# Editing a minibinder against a Flavobacteriales nucleotidyl transferase domain

The target was a polymerase nucleotidyl transferase domain-containing protein from a Flavobacteriales bacterium.

Target sequence: MGSLADILAALRRERARLFDQYGLKSMAVFGSATRDDFRPESDVDIMVEFEPGADFDYFDLLLDLQKIVQREVDLVMRTAVKPHYMEFIQKDLKYV

Starting binder: DEVEEVREYLQEQARSLRRLIRRFKREGPSREEARRILERLIERFVRTLARFFPDDDEDDDSYEALFRILKNALRREIRDLIKEVYDQ

This is the structural model for those sequences.
């Protein structure tokens, strides 16, 4: 059972490892997890940026994150989001 | 142009899949368990991409076809890599 606070706490406990292991520049939770109607079984939207030169271990990271937050994760690479969507999403990002 | 973006993305994801499958061999999931995990991951990946990759043109059937092609290519990559790693 997860609230936004629980999800952020779990990710923050793993932050140093995740950033070092995967070469992350940023990581944020967004989407339904930030709204009042979030449910314990809901998917969690997570956005990441990789540092230049990172190996882009997207699927390793996705599996790791799903274990940490104990549910399905929609892992979004910031570079895959068209600028139009980014303008809406930026306001709701909760950085880890 | 959009085809080239997806093609480059496929190449990056294929490399990522290859690294994950090699880790699976070390960490010990069965061949069938690994297949299930990888298929769920690519289903999740393609779903996520479909949400955020298209421009605000909601009626573009070409995106649906493009994502189907991507998903099928990734499934073929999984099949080939599992054979390479597990069928020794």

The structures and binding effects described here, however plausible, were computed rather than measured.

## Arg44Lys

The Arg44Lys variant seemed, in the model, to bind about as strongly as the starting design. Arg44, on the binder's second helix, formed salt bridges with the target's Asp43, Glu72 and Asp74. Lysine kept them, touched the target's Leu62 and hydrogen-bonded to its Val73 backbone, although the binder's Thr48 lost a hydrogen bond to Asp74. Either long, positive side chain apparently suited this acidic patch. The starting sequence remained the working design.

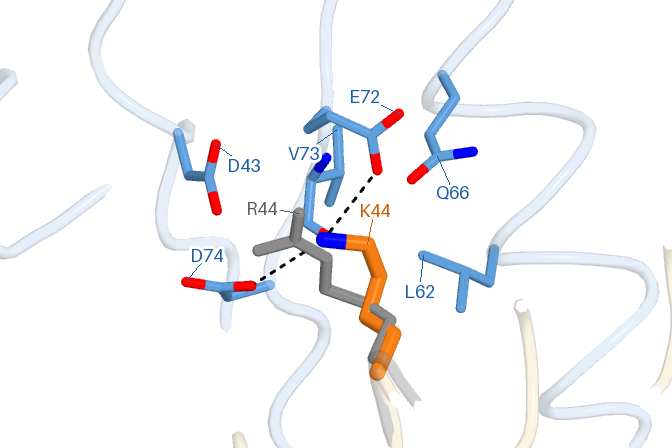
Arg44Lys near the target's Asp43, Glu72 and Asp74, with the old side chain in gray, the new one in orange and target residues in blue. These views use one predicted model apiece and draw its polar contacts as dashes; the text counts only contacts that most of the models share.

## Gln13His

Predicted binding after Gln13His was stronger. Gln13, on the binder's first helix, lay against the target's Tyr58 and Phe59. Histidine held on to both and also reached the target's Phe56, while the binder's Arg19 stopped resting against the target's Asp57. A flat ring probably fitted this aromatic cluster better than a flexible amide did. His13 became part of the working design.

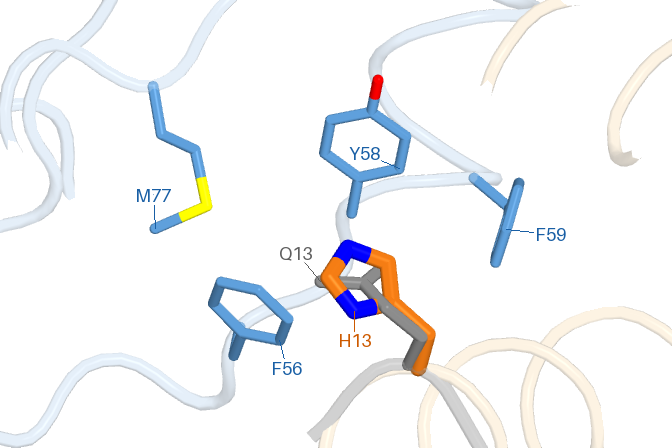
Gln13His with the target's Phe56, Tyr58, Phe59 and Met77.

## Arg44Tyr

The prediction was that Arg44Tyr greatly weakened binding. Arginine's salt bridges to the target's Asp43, Glu72 and Asp74 were beyond a neutral tyrosine, and the variant could not be placed reliably on the target. Since lysine had been tolerated, the likely problem was the missing charge, perhaps compounded by a stiff, bulky ring. Arg44 stayed.

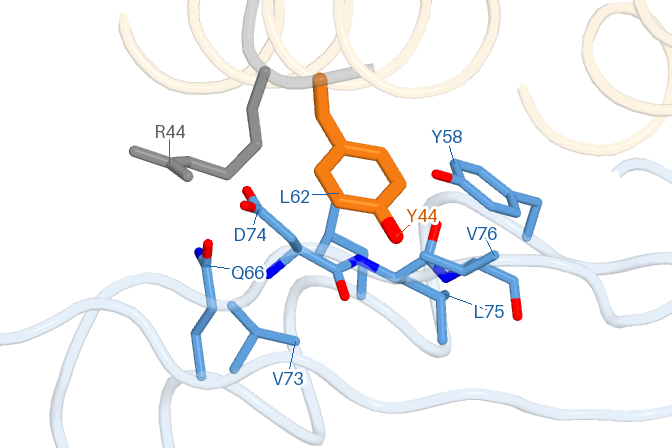
Arg44Tyr laid onto the earlier design's pose, near the target's Leu62, Val73 and Asp74.

## Phe24Leu

Relative to the working design, Phe24Leu seemed to leave modelled complex formation about the same. Phe24, on the first helix, rested against the target's Leu63, which the smaller leucine only grazed. Elsewhere, the binder's Arg23 came close to the like-charged target Lys67, and the binder's Asp55 lost touch with the target's Lys82. The full contact made by the ring appeared dispensable, but with nothing gained, the edit was not adopted.

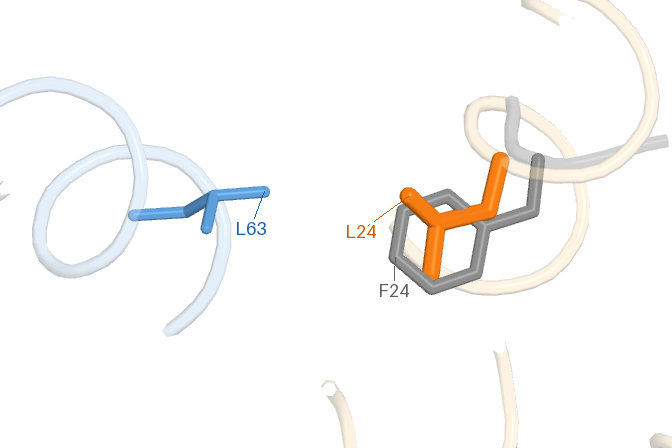
Phe24Leu beside the target's Leu63.

## Arg51His

Arg51His rendered the binder less sticky toward the target in the prediction. From the second helix, Arg51 formed salt bridges with the target's Asp45 and Asp74, whereas histidine found no lasting partner. The binder's Thr48 also lost its hydrogen bond to Asp74, and its Phe52 lost contact with the target's Ile89. Histidine is shorter and mostly uncharged at neutral pH, so it probably lacked both the reach and the charge for these aspartates. Arg51 was retained.

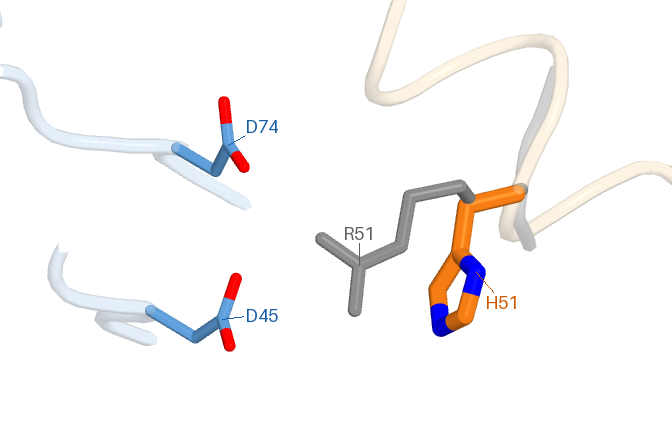
Arg51His with the target's Asp45 and Asp74.

## Ser16Tyr

With Ser16Tyr, interaction with the target was predicted to be strongly disfavored. Ser16, on the first helix, sat against the target's Phe59 and hydrogen-bonded to the backbone of Tyr58 and Phe59. The tyrosine variant gave no dependable model of the complex. A serine bonded to the target's backbone implies a very close approach, which probably left no room for a ring, even one carrying its own hydroxyl. The working design kept Ser16.

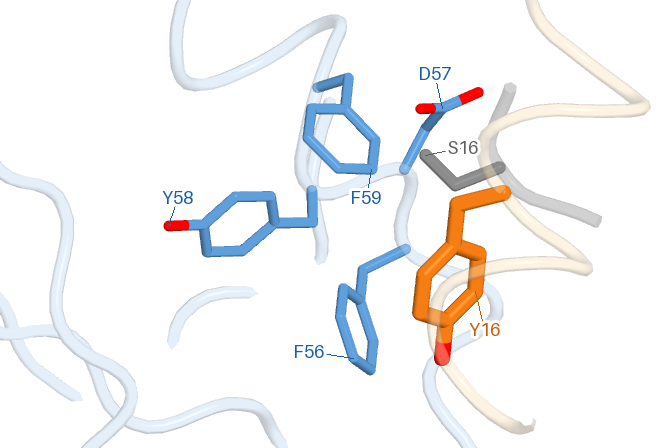
Ser16Tyr near the target's Phe56, Asp57, Tyr58 and Phe59.

## Phe45Ile

The Phe45Ile variant appeared to bind far less strongly than the working design, as computed. Phe45, on the second helix, nestled against the target's Tyr58 and Phe59. With isoleucine, no convincing bound arrangement emerged. Being hydrophobic was apparently not enough: a shorter, branched side chain probably could not replace the broad face that phenylalanine offered to those rings. The edit was dropped.

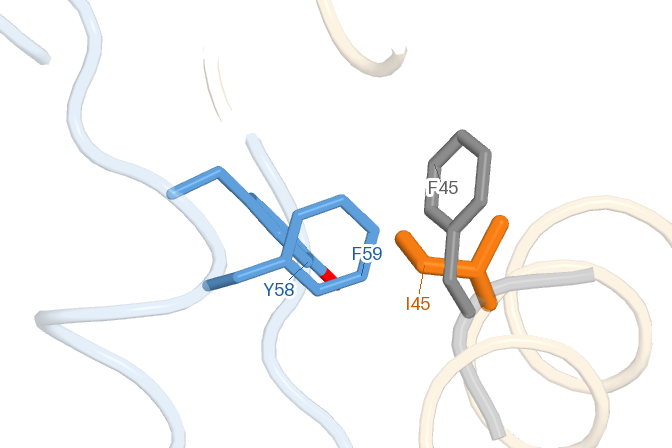
Phe45Ile with the target's Tyr58 and Phe59.

## Phe52Asp

Modelled binding after Phe52Asp was much weaker. Phe52, at the end of the second helix, fitted among the target's Phe30, Val76, Val81, Tyr85 and Ile89. Aspartate left all of these and touched only the target's Ala80. The binder's Arg47 gained a salt bridge with the target's Asp74, but its Glu5 lost one with the target's Lys82, and the Thr48 hydrogen bond disappeared. A small, charged group was presumably a poor occupant for such a greasy pocket, and Phe52 stayed.

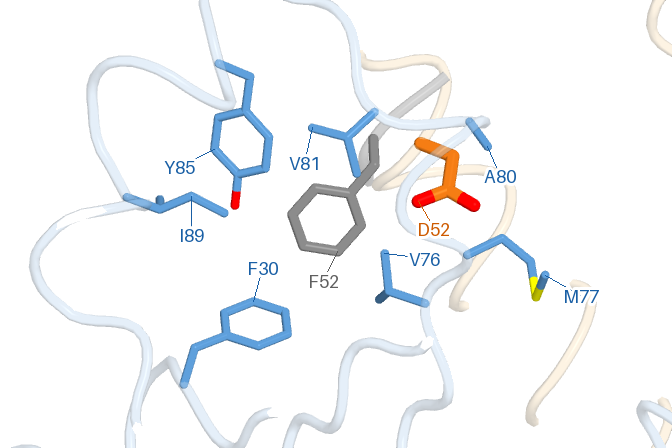
Phe52Asp among the target's Phe30, Val76, Ala80, Val81, Tyr85 and Ile89.

## Glu12Met

The calculations suggested that Glu12Met strengthened binding. Glu12, on the first helix, leaned on the target's Phe56, and methionine did the same, so the contacts alone did not explain the gain. Plausibly, a nonpolar, sulfur-containing chain was a better neighbor for the ring than a carboxylate, especially with the target's Asp55 and Asp57 on either side of it. Met12 joined His13 in the working design.

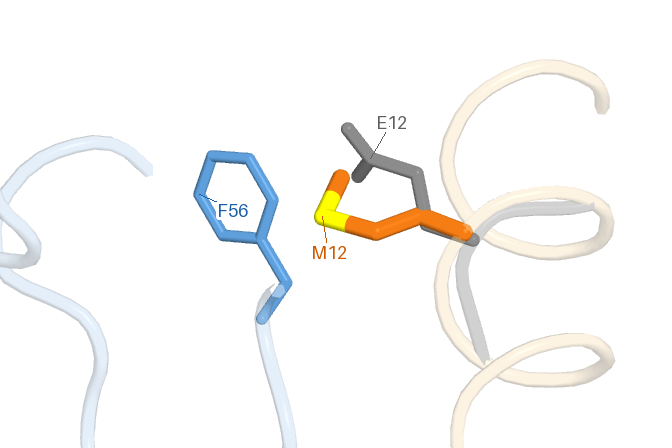
Glu12Met beside the target's Phe56.

## Thr48Ile

Compared with the working design, Thr48Ile was predicted to disfavor complex formation by a wide margin. Thr48, on the second helix, lay against the target's Asp74 and Val76 and hydrogen-bonded to Asp74. Isoleucine touched Asp74 and Leu75, but had neither the hydrogen bond nor the Val76 contact. That bond had also vanished in Arg44Lys without evident cost, so the extra nonpolar bulk beside an aspartate probably mattered too. Thr48 was kept.

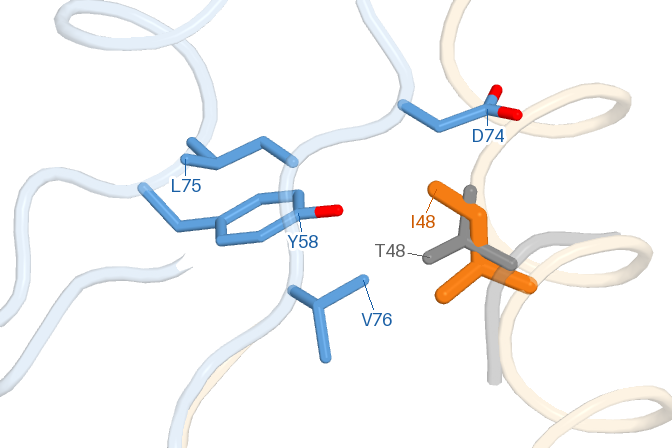
Thr48Ile near the target's Asp74, Leu75 and Val76.

## Pro54Asp

Pro54Asp made the modelled binder less sticky toward the target. Pro54, in the loop after the second helix, hydrogen-bonded through its backbone to the target's Tyr85. Aspartate made no persistent contact, and a new touch between the binder's Arg44 and the target's Val73 did not compensate. Any residue has a backbone carbonyl to offer, so proline's contribution may have been to hold it in position. The edit was not carried forward.

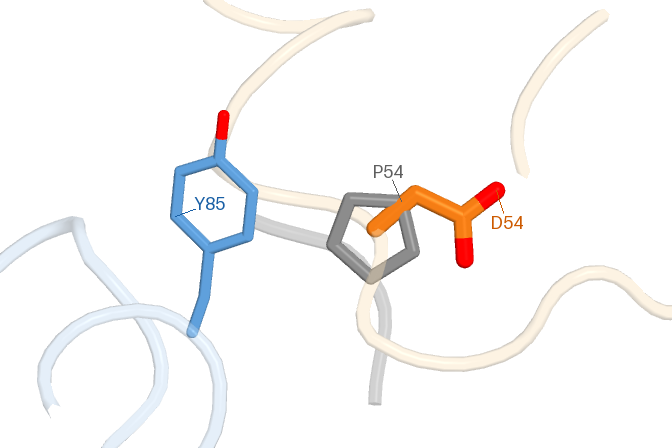
Pro54Asp beside the target's Tyr85.

## Thr48Phe

Under Thr48Phe, interaction with the target was expected to be heavily disfavored. In place of threonine's hydrogen bond to the target's Asp74 and its snug fit against Val76, there was a large ring, and the variant's position on the target became uncertain. Together with Thr48Ile, this suggested a tight spot against the target's strand that suited a small, polar side chain. Thr48 again stayed.

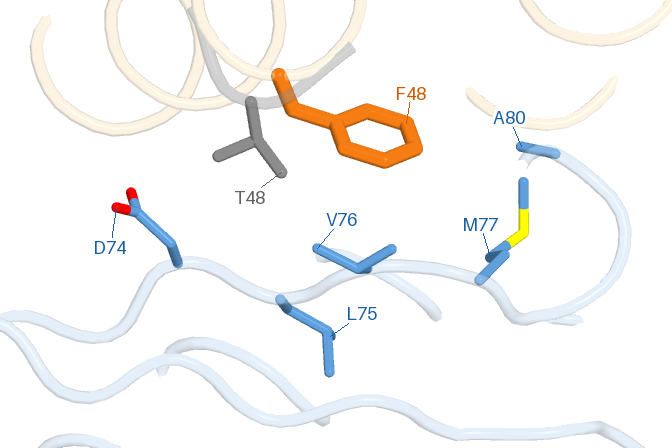
Thr48Phe near the target's Asp74, Leu75, Val76 and Met77.

## Leu20Asn

It seemed from the prediction that the Leu20Asn variant bound much less strongly than the working design. Leu20, on the first helix, sat against Phe59 and Asp60 of a target helix. The asparagine variant yielded no trustworthy complex. Although the two side chains are not far apart in size, an amide gives up favorable interactions with water when buried, and it probably made a poor replacement on this largely hydrophobic face. Leu20 remained.

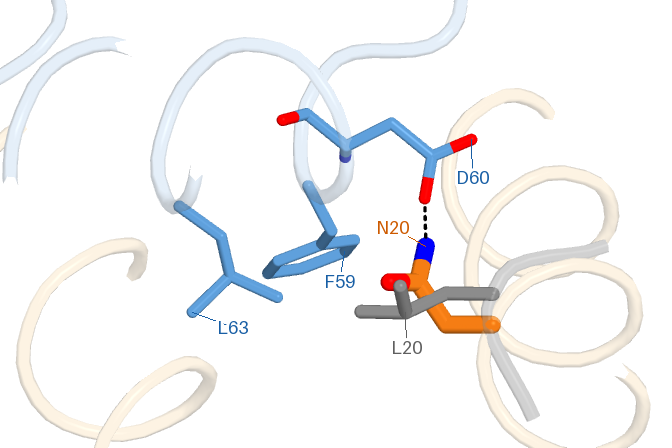
Leu20Asn with the target's Phe59, Asp60 and Leu63.

## Leu38Met

Computed binding after Leu38Met was stronger. Neither leucine nor methionine at this second-helix position kept up any contact with the target, and the only interface change was that the binder's Leu20 lost touch with the target's Phe59. The contacts therefore did not account for the result. Methionine may have adjusted how the binder's helices fitted together, but that was speculation. Met38 entered the working design alongside Met12 and His13.

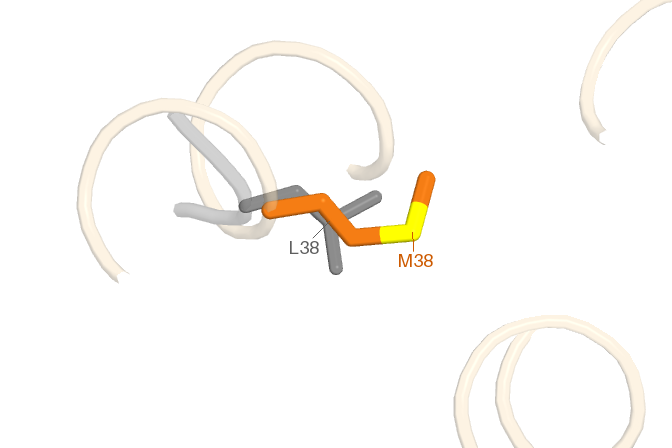
Leu38Met, with no target residue close enough to be drawn.

## Pro54Leu

The model's verdict was that Pro54Leu weakened binding sharply. Proline's backbone hydrogen bond to the target's Tyr85 gave way to a glancing touch from leucine. The binder's Phe52 also lost its backbone hydrogen bond with the target's Lys82, and the binder's Asp56 and His13 parted from the target's His84 and Met77, respectively. With both a charged and a hydrophobic replacement faring worse, proline's rigidity looked like the useful property. Pro54 was retained.

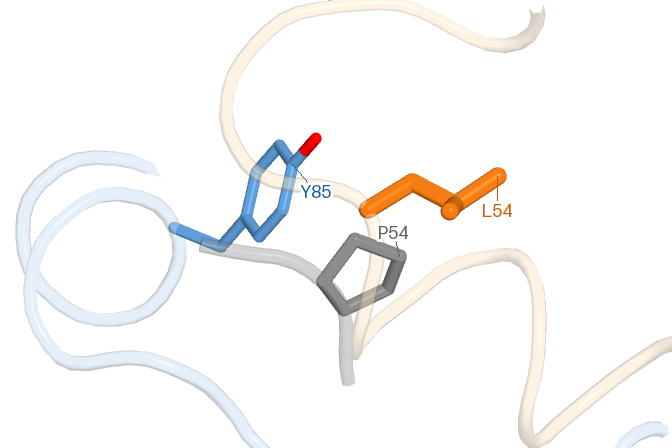
Pro54Leu beside the target's Tyr85.

## Ile37Val

Relative to the working design, Ile37Val seemed to disfavor predicted complex formation. Ile37, on the second helix, rested against the target's Leu63, which valine, a carbon shorter, scarcely reached. The binder's Leu20 and Leu41 lost Leu63 as well, and its His13 lost the target's Met77, though Leu20 regained the target's Phe59. This small trim may have loosened the whole group of side chains around Leu63, which could explain why it cost more than Phe24Leu. Ile37 stayed.

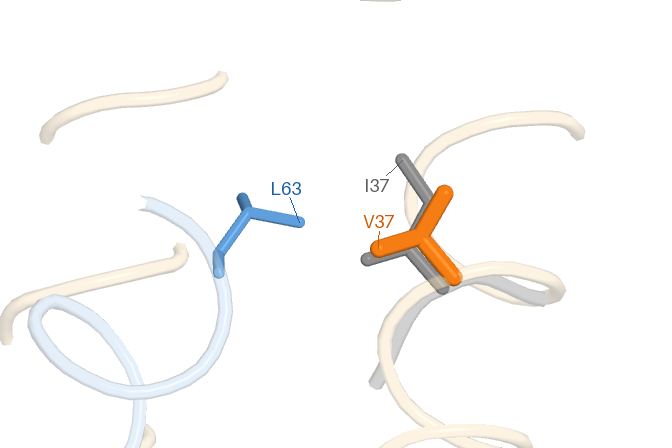
Ile37Val beside the target's Leu63.

## Asp56Pro

In the prediction, Asp56Pro left the binder less sticky toward the target. The binder's Asp56, in the loop after the second helix, lay against the target's His84. Proline kept that contact and added the target's Tyr85, while the binder's Ile42 lost touch with the target's Phe59. These changes offered no clear explanation, though a second proline so near Pro54 might have constrained the loop awkwardly. The edit was set aside.

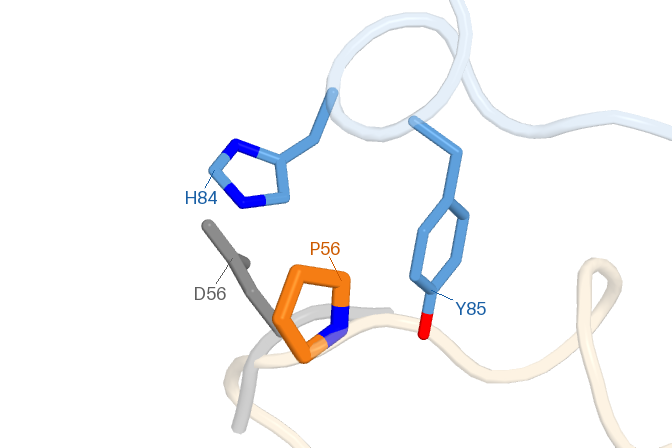
Asp56Pro with the target's His84 and Tyr85.

## Phe52Met

With Phe52Met, modelled interaction with the target was strongly disfavored. Phenylalanine had contacted the target's Phe30, Val76, Val81, Tyr85 and Ile89 and made a backbone hydrogen bond with its Lys82. Methionine kept only Val76. In the adjoining binder loop, Pro54 still touched Tyr85 but lost its hydrogen bond, and Asp56 left the target's His84. Read alongside Phe52Asp, this suggested that the pocket needed the size and shape of a ring as well as hydrophobicity. Phe52 was kept.

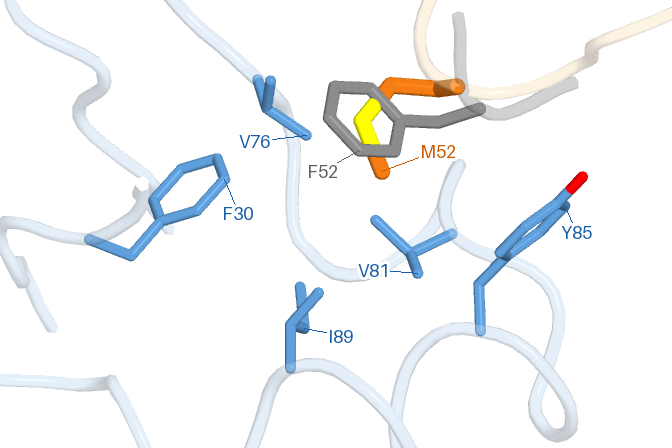
Phe52Met among the target's Phe30, Val76, Val81, Tyr85 and Ile89.

## Arg23Tyr

The Arg23Tyr variant seemed, by prediction, to bind far less strongly than the working design. Arg23, on the first helix, formed a salt bridge with the target's Asp60. Tyrosine settled on no target residue, and the binder's Ile42 lost contact with the target's Phe59. The charge pair probably helped secure this end of the helix, a job the neutral ring could not take over. Arg23 stayed.

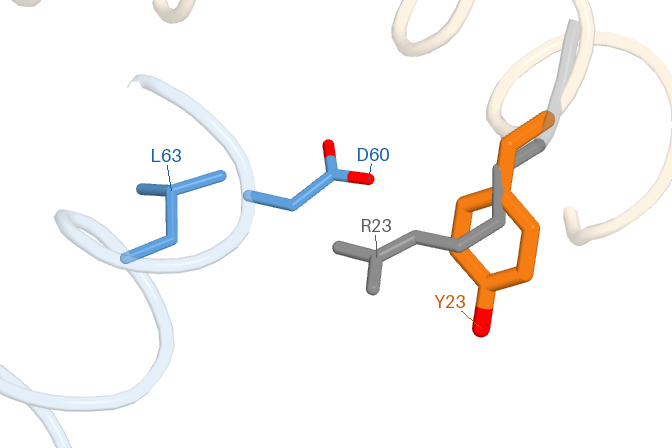
Arg23Tyr near the target's Asp60 and Leu63.

## The final design and what the target wants

The best design overall carried Glu12Met, Gln13His and Leu38Met. It was predicted to bind far better than the starting design, with a confidently modelled interface.

Final binder: DEVEEVREYLQMHARSLRRLIRRFKREGPSREEARRIMERLIERFVRTLARFFPDDDEDDDSYEALFRILKNALRREIRDLIKEVYDQ

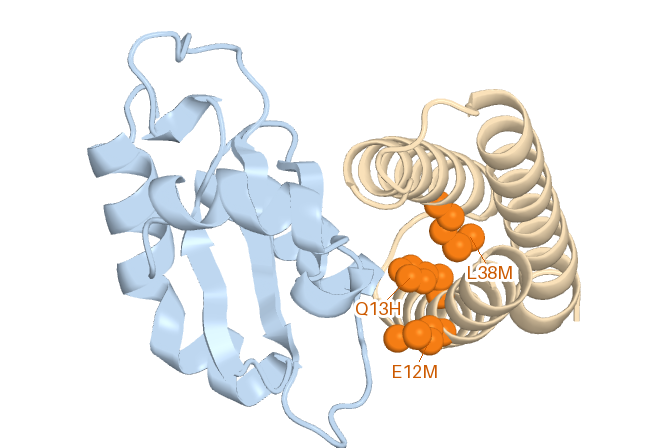
The whole final complex, with the target in pale blue, the binder in pale orange and the side chains that differ from the start as orange spheres.

The predictions favored a binder that covered the target's hydrophobic patches with closely matched shapes. Around the target's Phe56, Tyr58 and Phe59, that meant methionine at binder position 12, histidine at 13 and phenylalanine at 45. Near the target's Leu63, it meant leucine at binder position 20 and isoleucine at 37, while position 24 accepted leucine or phenylalanine. The pocket lined by the target's Phe30, Val76, Val81, Tyr85 and Ile89 preferred phenylalanine at binder position 52.

They also favored long, positive side chains opposite the target's acids: arginine or lysine at binder position 44 for Asp43, Glu72 and Asp74, arginine at 51 for Asp45 and Asp74, and arginine at 23 for Asp60. Where the chains came close, the binder's small, hydrogen-bonding Ser16 and Thr48 did best. Its loop fared best with Pro54 and Asp56, and Met38 helped for reasons the contacts did not reveal.

The changes to avoid, according to these predictions, were adding bulk at binder positions 16 and 48, trading the salt-bridging arginines for neutral rings, putting polar groups at 20 or 52, shrinking 37, 45 or 52, and removing or adding a proline in the loop.